Scientist: What is the target?

Colleague: A bacterial protein containing a type I restriction modification DNA specificity domain. The site is largely helical, with a hydrophobic stretch flanked by polar and charged side chains.

Scientist: The target sequence is MVKLGNIATDIFRGSGIKRNEVTVEGVPCIRYGEIYTSYEISFTNCISHTNEDVVKNPKWFQHGDIIFTITGESVEEIAKSIAYLGHEKCMAGGDTVVLKHNQEPRYISYALSTRRAQEQKSKGKVKSKVVHSSVPALKEIKIPLPDYKTQKRIADILDNFHNLINDISSGLPAEIAARQKQYEYYRDKLLTFKELS

Our starting nanobody is QVQLVESGGGSVQAGGSLRLSCAASGVIFSIIWAGWFRQAPGKQREFVAAIFYEDDSIYYADSVKGRFTITRDNAKNTMYLQMDSLKPEDTAVYYCNALIRDSSGDFDLYWGQGTQVTVSS

Here is the predicted structure of the unmutated complex.
């Protein structure tokens, strides 16, 4: 188990992008609310754009970076994280945090999606209209960090399983829920390493 | 060591049928799920059908529902895809894929090498 603060080569907050600064075309950007509604695990394209001339002191993310929310309405979902797999430089909006690292990006996102990771993200937070996290709080989250080959193997397995569930999601709601529960079980099992030696 | 081997591919006329087999060999403790994917030239690989072994839940892509049937034979560790009413759009390399727990208690993802299916107008 390794702290995110020790995994990070850099970690910083995004810079505010106002709603009226979002455009159809321009520099790709991410706003924290979109992380909850429009992205899962990893993504290649931002749905939002902005004009870099109007964003003061922009903050950037690039291929491989992890983006977190630090504002939300749910203790159970605060600090949702996603991995950027695209190849453009993108602007990170306010109430996000960018984590730079030298690990396998899909693996980091999957490891941060486990029940054990969410419990750490939610620790000490109380139900309120707006729930917050912070860079110091995110740095204290611990995840398992095997070698890169193992990270890639686990990410490949989980990508296949996750994509399979998405491919069958046009079925009955109860069956989708059963497959999602099975995915979560095997995700958490794959990301539980025996550290007794 | 676990290996998956597909067979049963070939060429048929539109409206014809083919039956694909995926045989699993090696020391297998359990299979969590198994299924079929296909990839046409210049396209991304797409889901065709899957079976979840714990409860025998079966799923099909919308494009093959009612035409394809996935089955299994546990005694032979073999999964089948019966493909009926074939269309030129079904032309692709078909891959079997499974999440398998080996005798060591670890599980991993396995792919076959693929079998070509060609459907002529």
């Amino acid at each position: 188990m390794v702290k995110l603060g020790n995994i990070a080569t850099d970690i910083f907050r995004g810079s505010g992008i106002k709603r009226n600064e979002v455009t159809v075309e321009g520099v790709p950007c991410i706003r924290y609310g979109e992380i909850y509604t429009s992205y899962e695990i990893s993504f290649t394209n931002c749905i939002s754009h902005t004009n870099e001339d109007v964003v003061k002191n922009p903050k950037w993310f690039q291929h491989g970076d992890i983006i977190f929310t630090i504002t939300g309405e749910s203790v159970e979902e605060i600090a949702k994280s996603i991995a950027y797999l695209g190849h453009e430089k993108c602007m990170a909006g306010g109430d996000t945090v960018v984590l730079k690292h030298n690990q396998e990006p899909r693996y980091i996102s999957y490891a941060l999606s486990t029940r054990r990771a969410q419990e750490q993200k939610s620790k000490g937070k109380v139900k309120s209209k707006v729930v917050h996290s912070s860079v110091p709080a995110l740095k204290e989250i611990k995840i398992p960090l095997p070698d890169y080959k193992t990270q890639k193997r686990i990410a490949d397995i989980l990508d296949n399983f996750h994509n399979l569930i998405n491919d069958i999601s046009s079925g009955l709601p109860a069956e989708i829920a059963a497959r999602q529960k099975q995915y979560e079980y095997y995700r958490d099992k794959l990301l539980t390493f025996k550290e007794l030696s | 060591q676990v290996q998956l081997v597909e067979s049963g591919g070939g060429s048929v006329q539109a409206g014809g049928s083919l039956r694909l087999s995926c045989a699993a060999s090696g020391v297998i403790f359990s299979i969590i799920w198994a299924g079929w994917f296909r990839q046409a030239p210049g396209k991304q690989r797409e889901f065709v059908a899957a079976i979840f072994y714990e409860d025998d839940s079966i799923y099909y892509a919308d494009s093959v529902k009612g035409r394809f049937t996935i089955t299994r034979d546990n005694a032979k560790n073999t999964m089948y895809l019966q493909m009926d009413s074939l269309k030129p759009e079904d032309t692709a390399v078909y891959y079997c894929n499974a999440l398998i727990r080996d005798s060591s208690g670890d599980f991993d993802l396995y792919w076959g090498q693929g079998t070509q299916v060609t459907v002529s107008s």

How should I read the results?

Colleague: All structures and binding effects are computed, not measured. Numbering is sequential along each chain, with no antibody scheme. Each step modifies the running best.

Scientist: Is the binder change W33→I predicted to be enhancing, neutral or detrimental?

Colleague: Strongly detrimental. W33, in CDR1, lies against target N160, F161 and L164, and the variant has no reliable pose. Isoleucine probably covers too little of that surface.

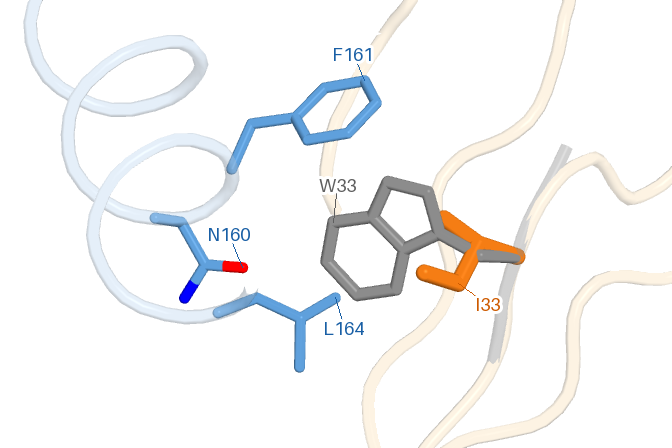
W33→I overlaid on the earlier pose near target N160, F161 and L164, with the old side chain gray, the new orange and target residues blue. The close-ups each come from a single predicted structure, whose polar contacts are dashed; the description keeps to bonds found in a majority of the models.

Scientist: Would A50→P + Y59→F + L109→D be expected to bind less well than the running best?

Colleague: Yes, far less well, with no dependable pose. In CDR2, A50 grazes target L164 and Y59 meets I168, E175 and R179; in CDR3, L109 contacts I157 and N160. Backbone strain, a missing hydroxyl or a buried charge could each be responsible.

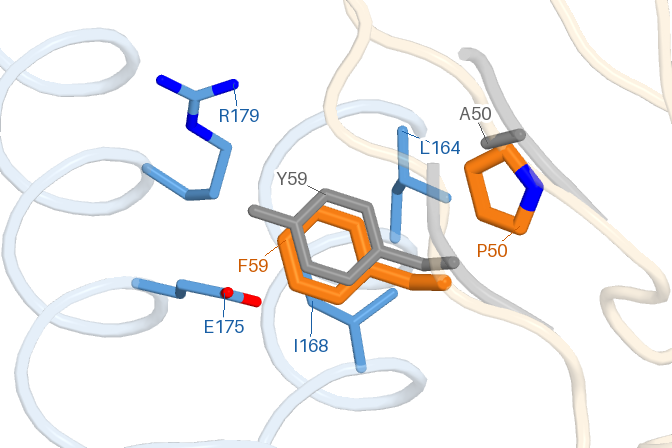
Y59→F and A50→P on the earlier pose, with target L164, I168, E175 and R179.

Scientist: Does F52→L + S57→W + N97→Q outperform the running best in the predictions?

Colleague: No, it underperforms badly and cannot be placed confidently. F52, in CDR2, spans target F161, L164, R179 and Q182, while S57 only brushes R179 and N97 brushes N160. This step cannot separate shrinking a central residue from enlarging marginal ones.

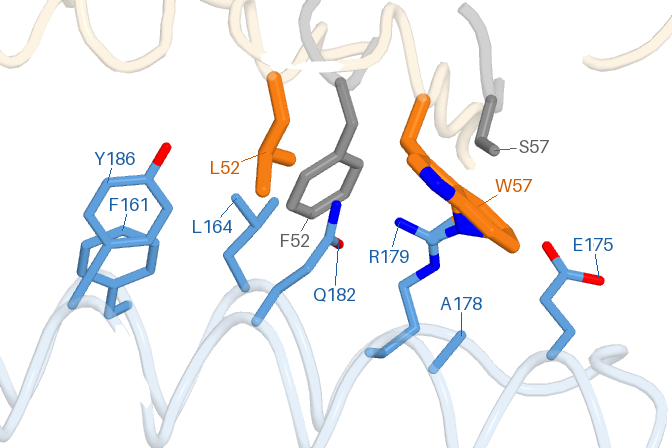
F52→L and S57→W near target F161, L164, R179 and Q182.

Scientist: How would you classify the computed effect of Y59→N?

Colleague: Strongly detrimental, leaving no trustworthy pose. Asparagine is probably too short and polar to replace a ring lying against target I168, E175 and R179.

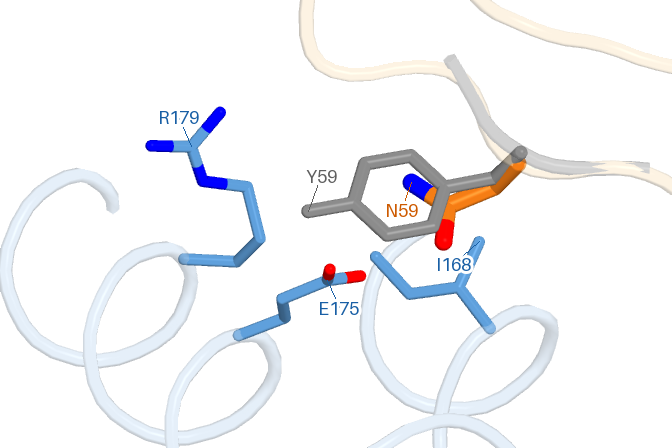
Y59→N on the earlier pose, with target I168, E175 and R179.

Scientist: Is L109→S predicted to weaken binding?

Colleague: No, it should bind better, and becomes the running best. Serine keeps the contact with target I157 and hydrogen-bonds to N160, whose amide plausibly prefers a hydroxyl to leucine. Elsewhere, binder F52 gains target I168, while binder D108 loses its salt bridge to R153.

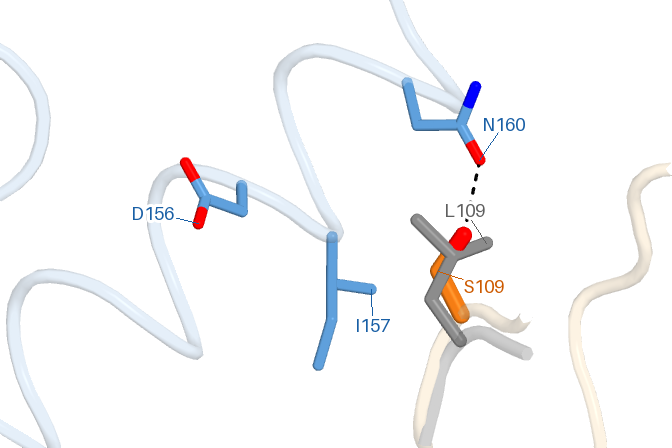
L109→S beside target D156, I157 and N160.

Scientist: Does W33→Y + E54→L + S109→T beat the running best in the model?

Colleague: No, it falls far short, without a credible pose. It shrinks the ring against target F161 and L164, removes E54's hydrogen bond to target Q182, and adds a methyl beside N160. No single change can be blamed.

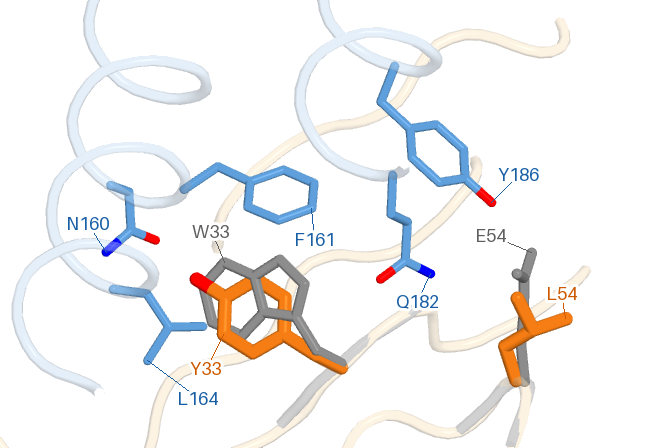
W33→Y and E54→L on the earlier pose, with target N160, F161, L164 and Q182.

Scientist: Is D106→Y modelled as helpful, neutral or harmful?

Colleague: Very harmful; the pose becomes unreliable. D106, in CDR3, has no consistent target contact, so the contacts don't explain this.

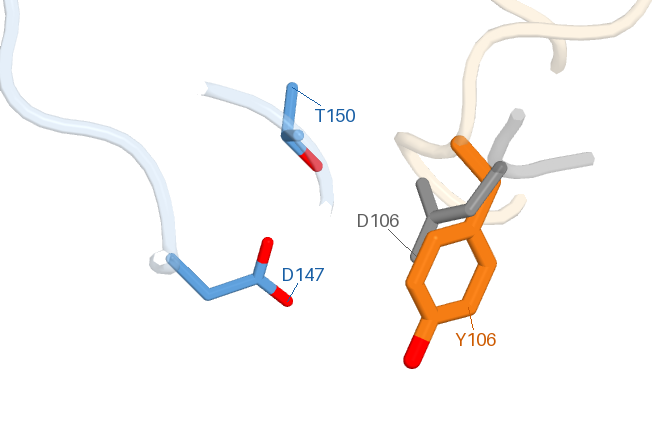
D106→Y with target D147 and T150.

Scientist: Would F52→L alone be expected to bind less well?

Colleague: Yes, much less well, again without a settled pose. F52 now reaches target F161, L164, I168, R179 and Q182. Leucine is hydrophobic too, so the ring's breadth and flatness seem to matter.

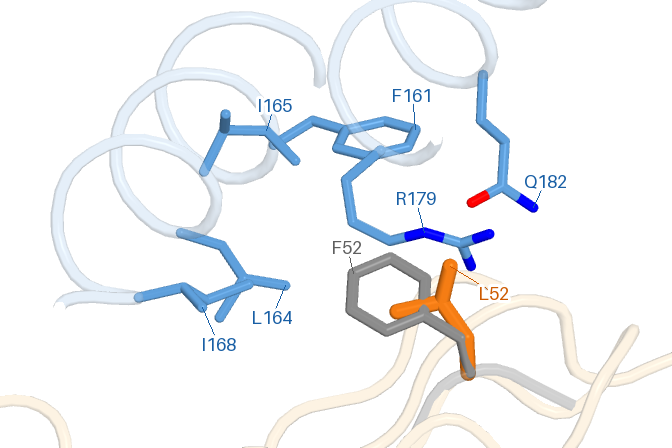
F52→L on the earlier pose, with target F161, L164, I168, R179 and Q182.

Scientist: Is I32→A + Y59→F + R101→L predicted to outperform the running best?

Colleague: No, it does far worse and has no convincing pose. I32, in CDR1, rests on target Y186, and Y59 on I168 and R179; R101, in CDR3, has no stable partner here. Lost bulk or the lost hydroxyl might matter, but neither is isolated.

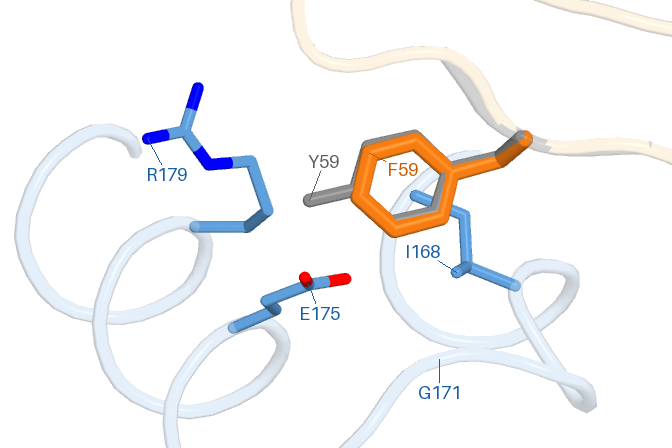
Y59→F on the earlier pose, with target I168, E175 and R179.

Scientist: What is the predicted effect of L99→F: enhancing, neutral or detrimental?

Colleague: Enhancing, so it is carried forward. In CDR3, leucine contacts target F161, whereas phenylalanine also reaches I157, Y186 and L190, apparently filling a hydrophobic hollow. Binder S57 gains a hydrogen bond to R179 and D108 recovers its salt bridge, though F107 loses L190.

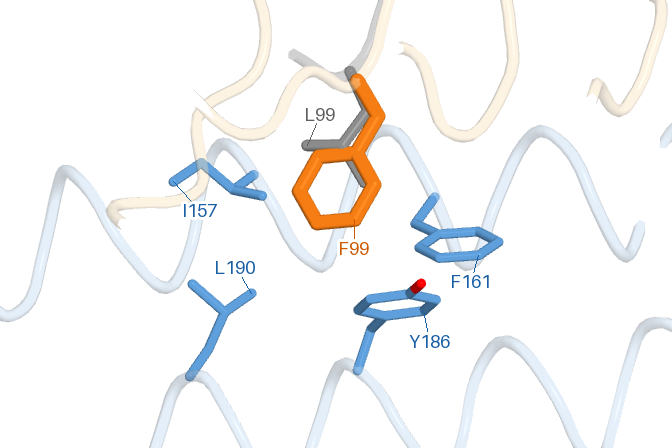
L99→F among target I157, F161, Y186 and L190.

Scientist: Would W33→Y + S57→A + F107→L bind less well, according to the model?

Colleague: No, better, and all three join the running best. Y33 keeps target F161 and L164 but leaves N160, and A57 gives up the hydrogen bond to R179. L107, in CDR3, retains the backbone hydrogen bond to R153 and the contacts with Y186 and K189, and takes over L190 from binder F99. Binder A50 also settles against L164. The fit may be better overall, but no one change earns the credit.

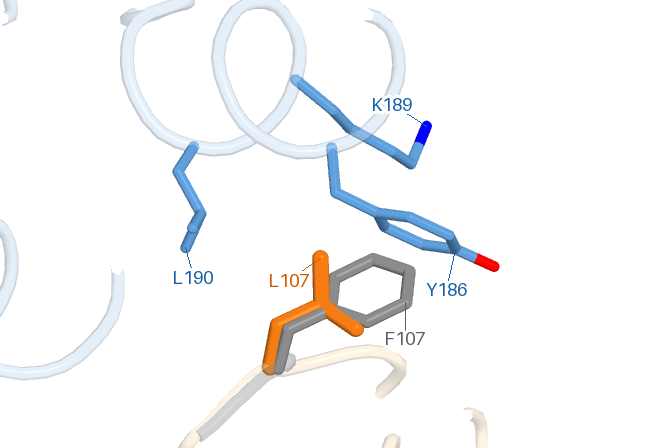
F107→L beside target Y186, K189 and L190.

Scientist: Does F52→L + Y59→R + L107→A come out ahead in predicted binding?

Colleague: No, far behind, with no reliable pose. Both CDR2 rings facing target R179 go, as does the leucine against Y186, K189 and L190. F52→L, already damaging alone, might suffice to explain it.

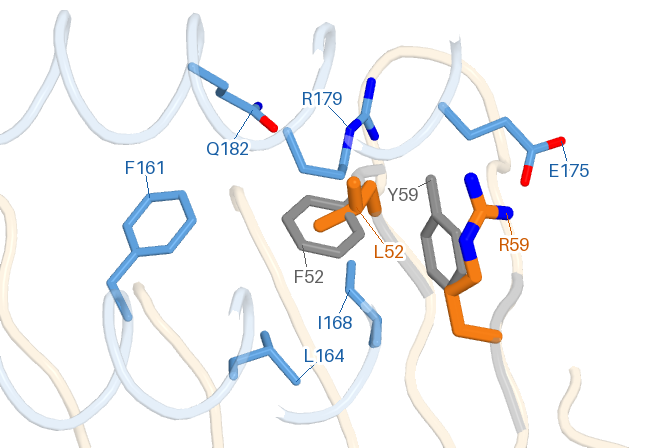
F52→L and Y59→R on the earlier pose, with target F161, L164, I168, E175, R179 and Q182.

Scientist: How does the model classify Y59→R alone?

Colleague: Detrimental. Arginine keeps target I168 but loses E175 and R179, and binder F52 loses F161 and Q182. New hydrogen bonds elsewhere don't compensate. As with asparagine, the missing ring is a likely cause, perhaps compounded here by repulsion from R179.

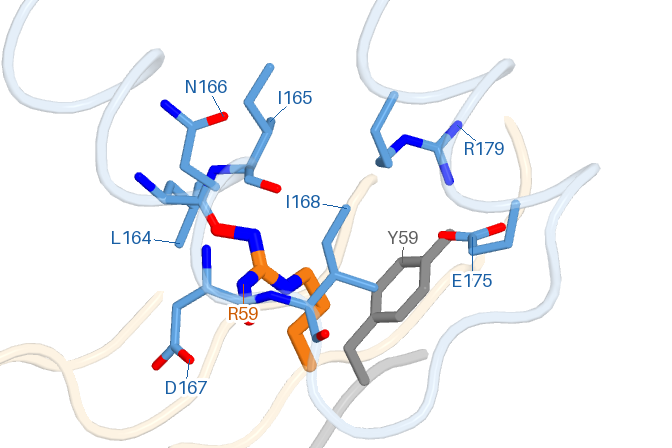
Y59→R near target I168, E175 and R179.

Scientist: Is E54→S expected to bind less well than the running best?

Colleague: Yes, less well. E54, in CDR2, now only skims target Q182; serine skims Q182 and R179, and hydrogen bonds appear elsewhere. The contacts don't explain the drop, though negative charge near R179 may be useful.

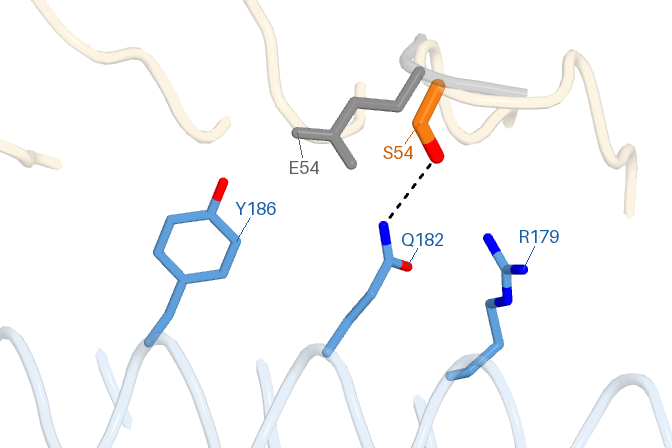
E54→S near target R179, Q182 and Y186.

Scientist: Does R101→E + D106→Y + S109→T outperform the running best in the predictions?

Colleague: No, they perform alike, so the running best stays. E101 replaces a like-charge encounter with target K189 by a salt bridge, and Y106 lies against R153 and hydrogen-bonds to it. But T109 touches N160 without serine's hydrogen bond or I157 contact, and binder D108 loses its salt bridge. Gains and losses may cancel. D106→Y, so damaging earlier, is tolerated in this setting.

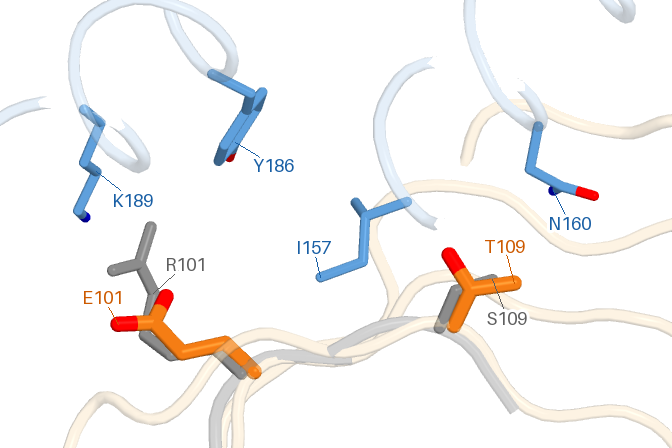
S109→T and R101→E with target I157, N160, Y186 and K189.

Scientist: Which design is best overall?

Colleague: The one carrying W33→Y + S57→A + L99→F + F107→L + L109→S. It has a confident interface and is predicted to bind far better than the start.

Its sequence is QVQLVESGGGSVQAGGSLRLSCAASGVIFSIIYAGWFRQAPGKQREFVAAIFYEDDAIYYADSVKGRFTITRDNAKNTMYLQMDSLKPEDTAVYYCNAFIRDSSGDLDSYWGQGTQVTVSS

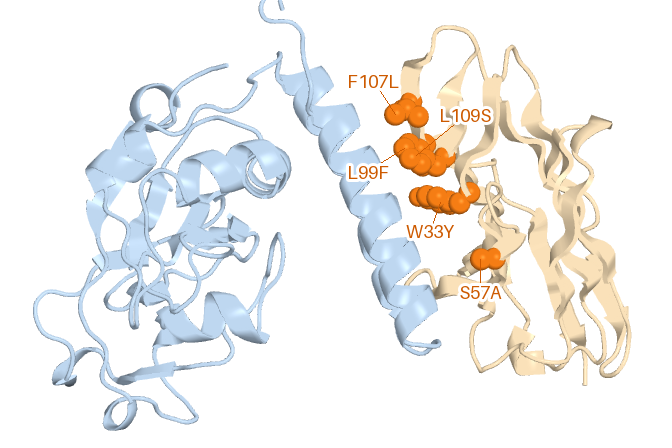
The final complex, target pale blue and binder pale orange, with side chains that differ from the start as orange spheres.

Scientist: What does this target want from a binder?

Colleague: The predictions favor aromatic rings over its hydrophobic stretch: binder F52 and tyrosine or tryptophan at 33 against F161 and L164, F99 against I157, F161 and Y186, and Y59 across I168, E175 and R179. Binder I32, F47 and L107 extend that cover, though none is tested alone.

Around the edge, they favor a small hydroxyl at binder 109 for target N160, and keeping E54. The best design also pairs its D55 and D108 with target R179 and R153. They argue against giving up the rings at 33, 52 or 59, and against assuming that an added salt bridge, or a change away from the contacts, will be helpful or harmless.